# Side chain by side chain: a nanobody against a 14-3-3 protein

The target is a eukaryotic 14-3-3 domain-containing protein.

Target sequence: MYVQLSNCIIKCLKLGIIKDSQKAYQQAFDISKAEMQPTHPIRLGLALNFSVFFYEILNSPEEACKLAKQAFDDAIAELDTLSEESYKDSTLIMQLLRDNLTLWTSDNAVEGEESEEPKE

Starting nanobody, numbered sequentially along the chain: EVQLLESGGGEVQPGGSLRLSCAASGFTISSYWMSWYRQAPGKQREWVSTILRKGKTLYAESVKGRFTISRDNAKNTLYLQMSSLRAEDTAVYYCARPDLGSGGPDILGGKNVWGQGTLVTVKP

Co-folded model of the target and the binder:
């Protein structure tokens, strides 16, 4: 009885933490879009981390690909906003976004992504 | 076949100048952003300079004011003019069409294109 109740409580806390994390990512990403150019490494980094959150945590590969692709395409369209100070960071993150898109698009053709269920 | 071939490396004295060339074949150089990288012995490959499709040039802080990237679209050739060379500029220099610079038809299938490199040695 205590083990089953404890497992239920842990799952409810995990779901609550996931929703709070998504809200925090969304707020940070919205601020970055309002305050920073598409090539800014903080904006790109938030896009990368938020897309990985969709893919790995929310098990939502379609949303992960959509967000990563939009961030990459926005940066490509405004490449003239690249600065010399951030060139290395910005281009690295853009490459990571593209690499994830490549991987995730091929994985979408193969059904069966493992869920991140706790085995405990 | 997509290829990049660097030339123009060699030995120079400190304060000297060299011009590196990169002949591109199999694609139109002006349709992509193009870069120079370098790798000194025992170090990771580092970015040196980039020319974007519309001609904007960007430089690493360590070379700004001493190196100039340019291209000749008629010859399909990328250049790096190096001046005021220092011992720390000693490296193998690579011409590259970076993944992100493809701007081309398939972002999901794009490839980095590297040349074989040309050695620049700055000796006292």
């Amino acid at each position: 009885m205590y083990v089953q109740l404890s497992n239920c409580i842990i799952k409810c806390l995990k779901l609550g933490i996931i929703k709070d994390s998504q809200k925090a990512y969304q707020q940070a990403f919205d601020i970055s879009k309002a305050e920073m150019q598409p090539t800014h490494p903080i904006r790109l980094g938030l896009a990368l981390n938020f897309s990985v959150f969709f893919y790995e945590i929310l098990n939502s590969p379609e949303e992960a690909c959509k967000l990563a692709k939009q961030a990459f395409d926005d940066a490509i369209a405004e490449l003239d906003t690249l600065s010399e100070e951030s060139y290395k960071d910005s281009t690295l993150i853009m490459q990571l976004l593209r690499d994830n898109l490549t991987l995730w698009t091929s994985d979408n053709a193969v059904e069966g992504e493992e869920s991140e269920e706790p085995k405990e | 076949e997509v290829q990049l071939l660097e030339s123009g490396g060699g030995e120079v004295q400190p304060g000297g100048s060299l011009r590196l060339s990169c002949a591109a074949s199999g694609f139109t150089i002006s349709s992509y952003w193009m870069s120079w990288y370098r790798q000194a012995p025992g170090k990771q490959r580092e970015w040196v300079s980039t020319i974007l499709r519309k001609g904007k040039t960007l430089y690493a802080e360590s070379v700004k004011g001493r190196f100039t990237i340019s291209r000749d679209n008629a010859k399909n050739t990328l250049y790096l003019q190096m001046s005021s060379l220092r011992a720390e500029d000693t490296a193998v220099y690579y011409c590259a069409r970076p993944d992100l610079g493809s701007g081309g038809p398939d972002i999901l299938g794009g490839k980095n294109v590297w040349g074989q490199g040309t050695l620049v040695t700055v000796k006292p």

All the structures and binding effects described here are computed predictions, not measurements.

## CDR1 and the target's L79

The first design replaces W with D at position 33, in the binder's CDR1. In this variant, the predicted hold on the target is much stronger. W33 lies against the target's L79, L82 and T91, whereas the small, charged D33 only grazes L79. Lost contacts do not explain a gain, though the bulky ring may have kept neighboring loops from settling. D33 is carried forward, and this design becomes the reference, the best so far.

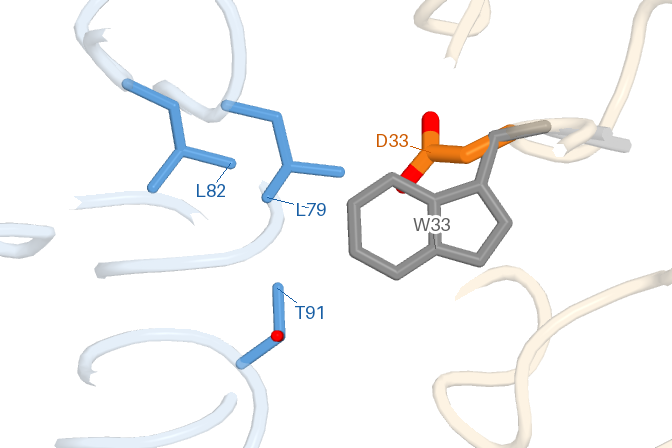
W to D at position 33 near target L79, L82 and T91, with the old side chain in gray, the new one in orange and target residues in blue. Dashes in these pictures mark polar contacts in a single prediction; the description keeps to bonds found in a majority of the models.

## The CDR3 and CDR2 contact surfaces

Once I is changed to Y at position 107, in CDR3, the binder is expected to grip about as tightly as the reference does. Both residues touch the target's K69 and make a backbone hydrogen bond to its R98. The ring also reaches target F72 and L101, to no clear benefit, so I107 stays.

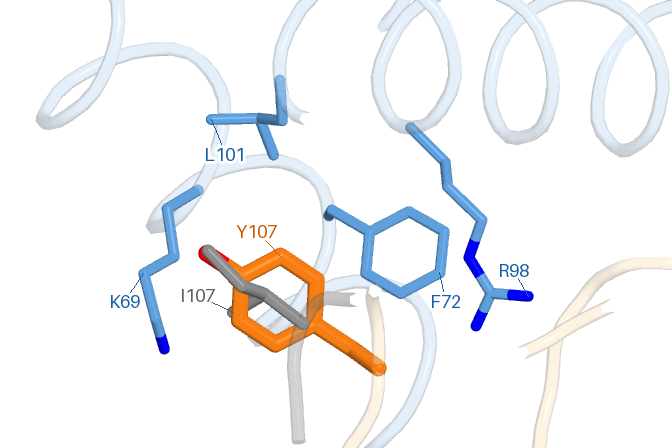
I to Y at position 107, with target K69, F72, R98 and L101.

Pairing L to I at position 58, in CDR2, with L to R at position 108, in CDR3, is a predicted loss for binding. L58 rests against the target's S83, E84 and Y87, and I58, which branches closer to the backbone, gives up S83. R108 keeps faint contact with target T102 and T105 but no longer brushes R98 or L101. The binder's K56 also stops resting on target D80. Either replacement could be responsible, and neither is kept.

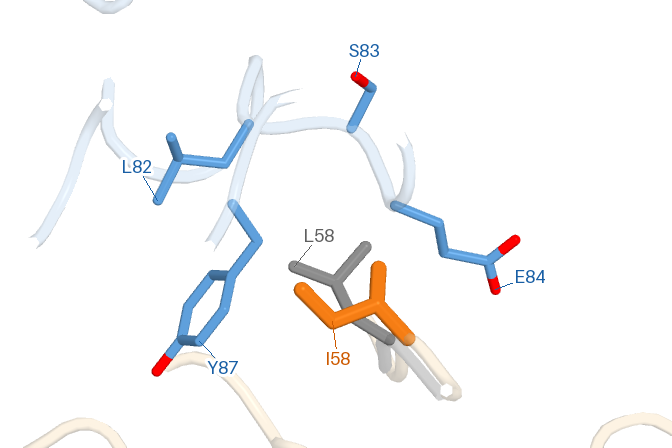
L to I at position 58, with target L82, S83, E84 and Y87.

L to F at position 100, in CDR3, is predicted to preserve the reference's affinity. L100 already meets a largely nonpolar patch formed by the target's F72, T91 and M94. F100 spreads onto I76, L79 and Q95 as well, but leucine appears to be enough here, and it stays.

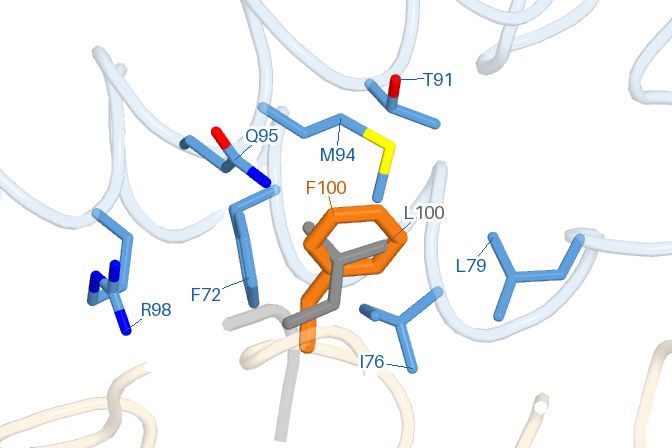
L to F at position 100, with target F72, I76, L79, T91, M94 and Q95.

The computed outcome of L to F at position 58 is a large loss of binding. The ring adds target L82 to leucine's contacts, but the whole binder shifts. Its P105 meets target Y87 and T91, its L108 meets target L92, and its S35 loses a hydrogen bond to Y87. The larger side chain may fit only by displacing its surroundings, and it is dropped.

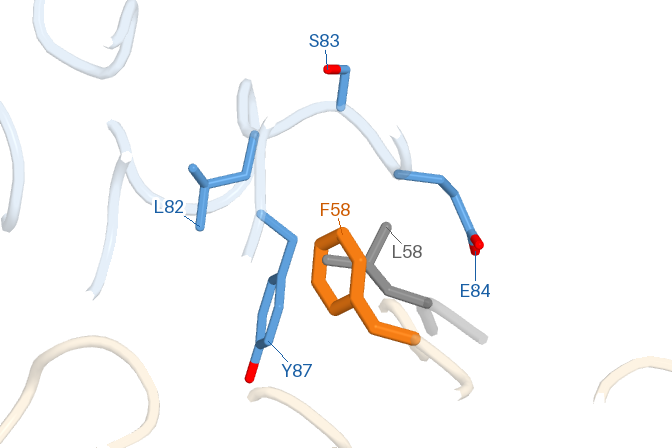
L to F at position 58, with target L82, S83, E84 and Y87.

## Around the target's Y87 and R98

If the binder takes on T to S at position 50 and R to V at position 53, both in CDR2, its predicted engagement is severely impaired. T50 both touches and hydrogen bonds to the target's Y87, while R53 lies along target I76 and L79. Serine keeps the hydroxyl but lacks the methyl group, and valine has far less reach than arginine. The variant cannot be placed reliably on the target, so the cause stays open, and both replacements are discarded.

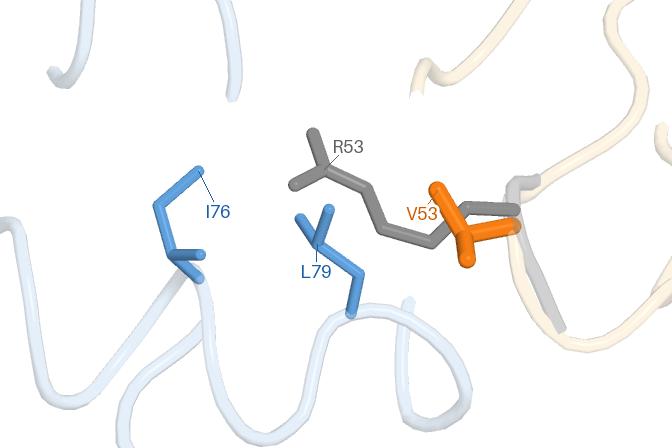
R to V at position 53 near target I76 and L79, with the variant laid onto the earlier design's pose.

In the variant with T to M at position 50 and N to Y at position 112, the modelled hold is much weaker. Methionine has no hydroxyl to offer target Y87, and tyrosine adds bulk in CDR3 where N112 only skims target Q95. Again no dependable binding arrangement emerges, the effects cannot be separated, and the reference stands.

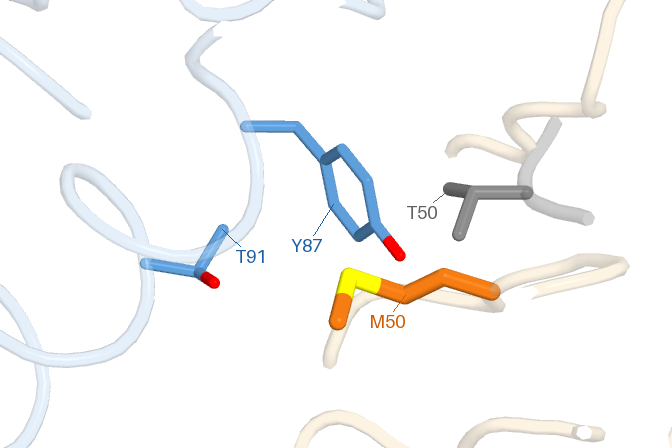
T to M at position 50, with target Y87 and T91.

Once I becomes R at position 107, the binder is predicted to grip about as tightly as the reference. The contact with target K69 and the backbone hydrogen bond to target R98 disappear, and the flexible arginine finds no lasting partner. A close approach between like charges, the binder's D99 and the target's D99, also goes. Position 107 seems tolerant, but R107 is not adopted.

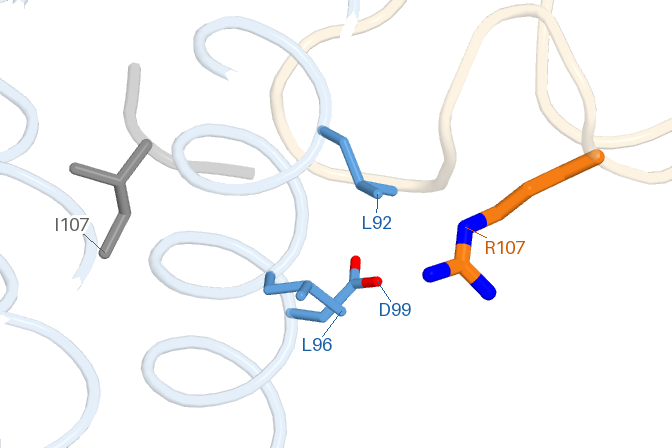
I to R at position 107 near target L92, L96 and D99, with the old binder laid onto the new pose.

L to F at position 58 together with G to F at position 101, in CDR3, is computed to be binding-neutral. G101 only brushes the target's I76 and R98, while F101 lies against its L79, Y87 and T91. F58 again adds target L82, and hydrogen bonds are lost from binder S35 to target Y87 and from the binder's Y59 backbone to target E84. Since F58 alone is a large predicted loss, F101 appears to compensate, perhaps by covering nonpolar surface that glycine cannot. The pair is not carried forward.

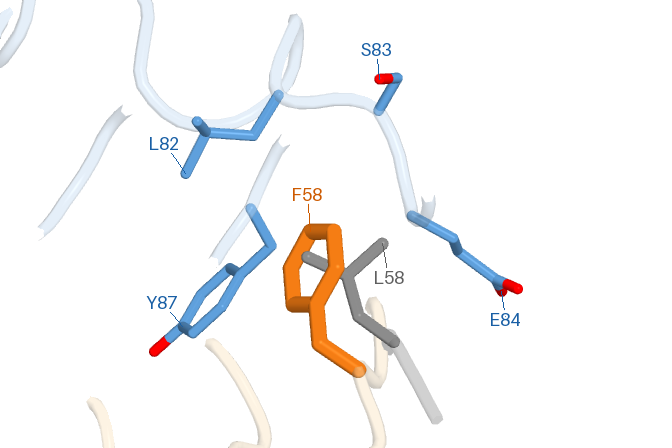
L to F at position 58 in the paired design, with target L82, S83, E84 and Y87.

G to S at position 104, in CDR3, is predicted to leave affinity about where the reference has it. The backbone of G104 hydrogen bonds to the target's K69, whereas S104 makes no consistent contact. That bond probably contributes little, and glycine remains.

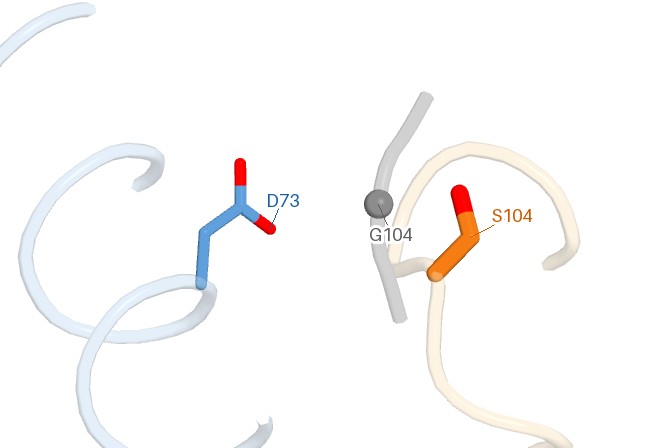
G to S at position 104, with target D73.

## The target's stretch from L79 to Y87

The predicted outcome of L to W at position 58 is a large loss of binding. Leucine's fit against target S83, E84 and Y87 gives way to a complex too uncertain to read. Taken with the phenylalanine result, this suggests that the site has little room for a broad, rigid ring. L58 stays.

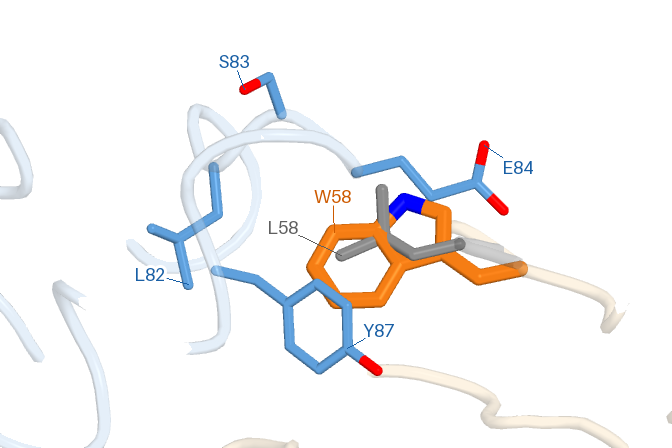
L to W at position 58, with target L82, S83, E84 and Y87.

If the binder takes on D to L at position 33 and L to V at position 52, its engagement is expected to be impaired. L33 makes fuller contact with target L79 than D33 does. In CDR2, the shorter V52 touches the target's charged D80 instead of its nonpolar L82, which the binder's L58 picks up. Renewed bulk at 33 or a poorer match at 52 could explain the loss, and neither is kept.

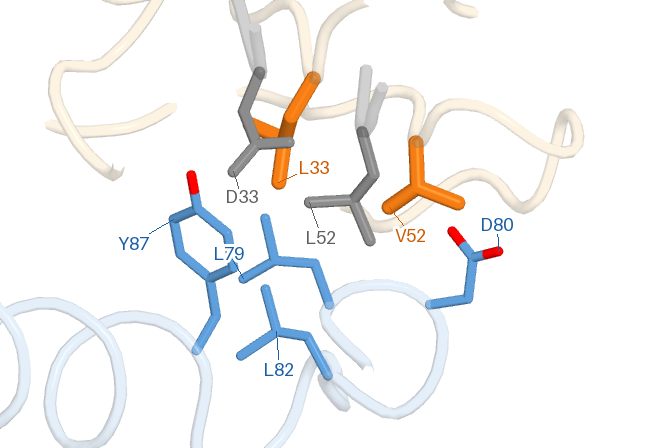
L to V at position 52 and D to L at position 33, with target L79, D80, L82 and Y87.

In the variant with T to Y at position 50, the binder's computed hold is much weaker. Threonine's close, hydrogen-bonded contact with target Y87 has no trustworthy counterpart, because the variant's placement is uncertain. Tyrosine carries a hydroxyl too, but at the far end of a ring that probably cannot fit. This replacement comes alone, so it points directly at position 50, where threonine is retained.

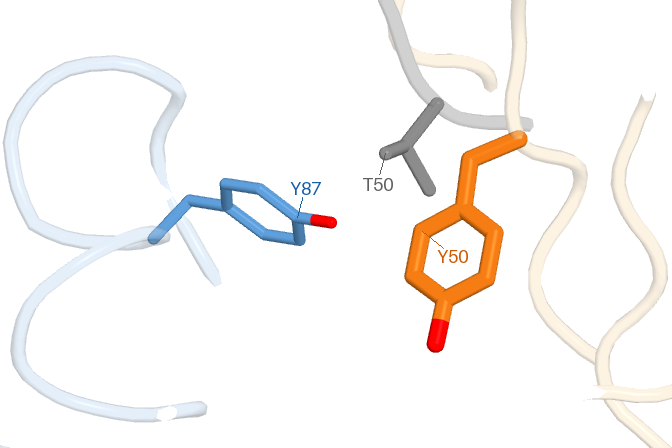
T to Y at position 50, with target Y87.

## CDR3 along the target's helices

Once Y to F at position 59 and L to G at position 100 are made, the binder is predicted to grip far more loosely than the reference. Y59, in CDR2, bonds to target E84 through its backbone, which phenylalanine could in principle still do. Glycine removes the side chain that meets target F72, T91 and M94, and makes the loop more flexible. That makes position 100 the likelier cause, but there is no reliable structure to check and neither replacement is tested alone. Both are dropped.

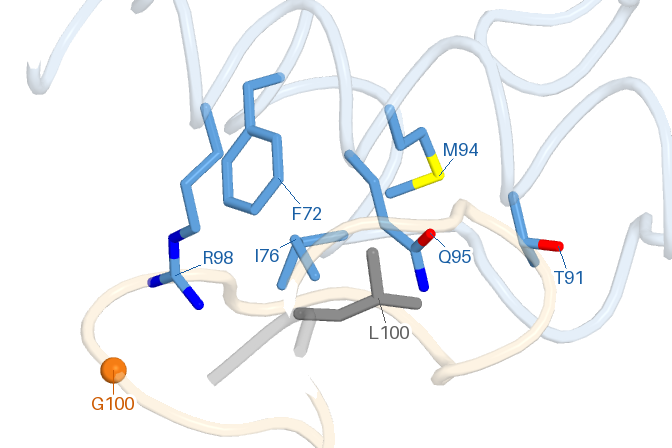
L to G at position 100 near target F72, T91 and M94, with the variant laid onto the earlier design's pose.

G to F at position 101 combined with I to Y at position 107 is a predicted gain for binding. Where glycine hardly reaches the target, F101 covers its L79, L82 and T91. Y107 keeps isoleucine's contact with target K69, lies against target F72, R98 and L101, and hydrogen bonds to D73, while its backbone bond moves from R98 to T102. Elsewhere, binder L58 gains target L82, binder S35 loses its bond to target Y87, binder W47 leaves target K88, and the two D99 residues move apart.

Y107 alone is neutral in the predictions, so adding F101 makes the difference, plausibly through hydrophobic contact. Its ring meets the same target residues that W33 meets in the starting design, but from another loop. Both replacements join D33 in the new reference.

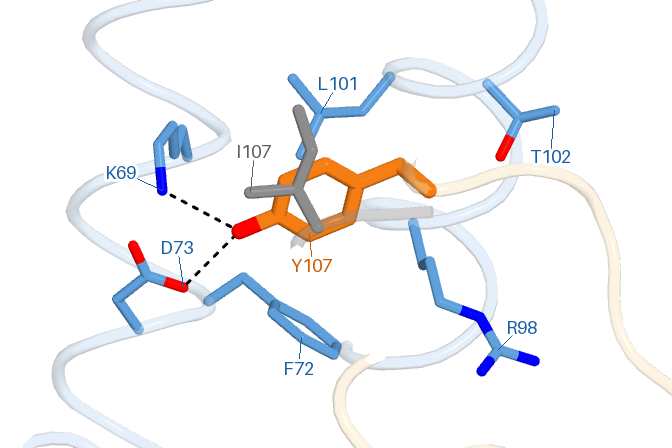
I to Y at position 107, with target K69, F72, D73, R98, L101 and T102.

## Beside the target's E84 and D73

L to E at position 58, compared with this new reference, is predicted to reduce affinity sharply. L58 now sits against target L82, E84 and Y87, and glutamate would put a negative charge beside E84 while taking away nonpolar surface. Repulsion is a reasonable inference, although the variant settles into no convincing position. It is set aside.

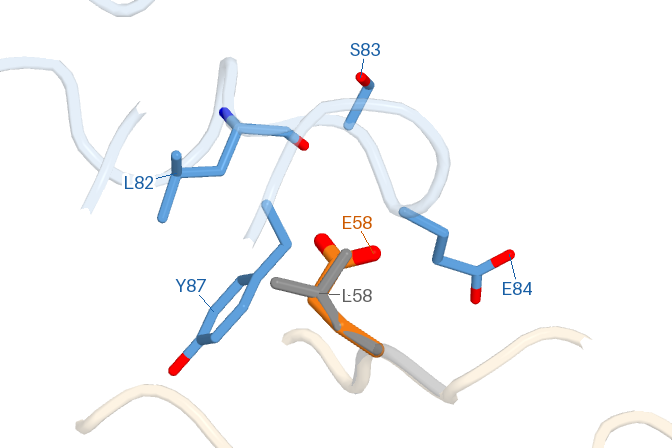
L to E at position 58 near target L82, S83, E84 and Y87, with the variant laid onto the earlier design's pose.

The modelled outcome of L to F at position 58, now alongside F101 and Y107, is a loss of binding. F58 adds target S83 to leucine's contacts, and the binder's W47 regains target K88. These extra contacts do not account for the result, but a ring again seems to suit the site less well than leucine, which stays.

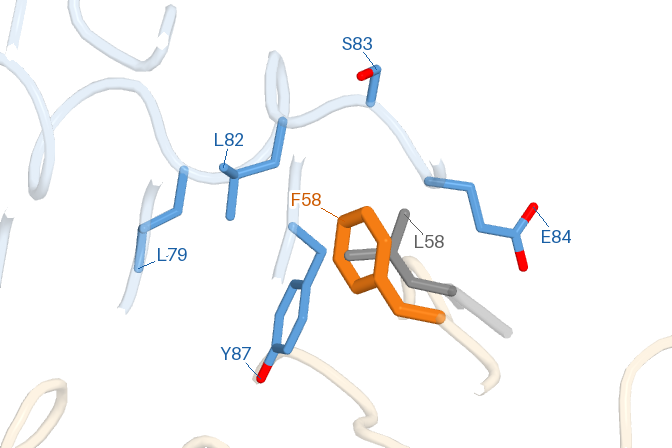
L to F at position 58, with target L79, L82, S83, E84 and Y87.

If the binder takes on Y to A at position 107, its engagement is expected to be preserved. The small A107 holds none of tyrosine's contacts, including the hydrogen bonds to target D73 and T102. That extensive network apparently adds little, which supports F101 as the main source of the earlier gain. The reference keeps Y107.

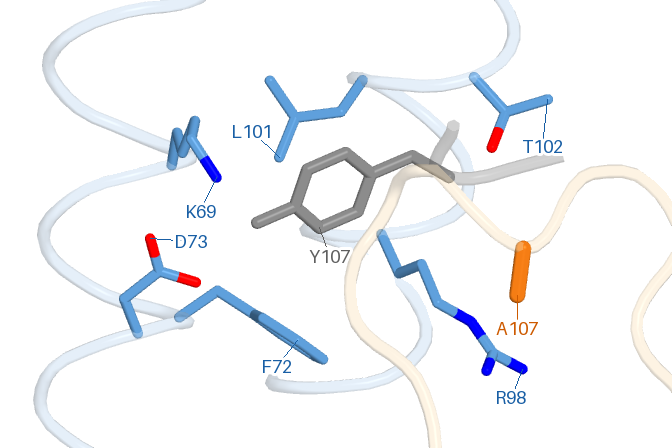
Y to A at position 107, with target K69, F72, D73, R98, L101 and T102.

## The whole interface

The best design overall carries W to D at position 33, G to F at position 101 and I to Y at position 107. Its predicted binding is far better than the starting nanobody's, with moderate confidence in the modelled interface.

Final sequence: EVQLLESGGGEVQPGGSLRLSCAASGFTISSYDMSWYRQAPGKQREWVSTILRKGKTLYAESVKGRFTISRDNAKNTLYLQMSSLRAEDTAVYYCARPDLFSGGPDYLGGKNVWGQGTLVTVKP

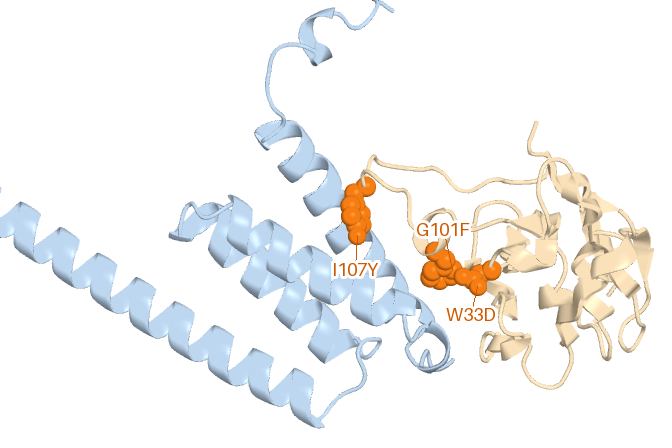
The final complex, with the target in pale blue, the binder in pale orange and the side chains that differ from the start as orange spheres.

The predictions favor a binder that meets the target's Y87 and the neighboring loop with modestly sized side chains: a hydrogen-bonding threonine at 50 and a nonpolar leucine at 58. In CDR3, they favor leucine or phenylalanine at 100, against target F72, T91 and M94, and phenylalanine at 101, against target L79, L82 and T91. Position 33 does best with the small, polar aspartate, while 104 and 107 tolerate the replacements tried. Salt bridges from binder K64 to target E84 and from binder D99 to target R98 appear in both the starting and final models, though their value is untested.

The predictions argue against tryptophan at 33, bulk at 50, rings or negative charge at 58, and probably a missing side chain at 100. On this surface, they favor well-placed hydrophobic contact over simply touching more of the target.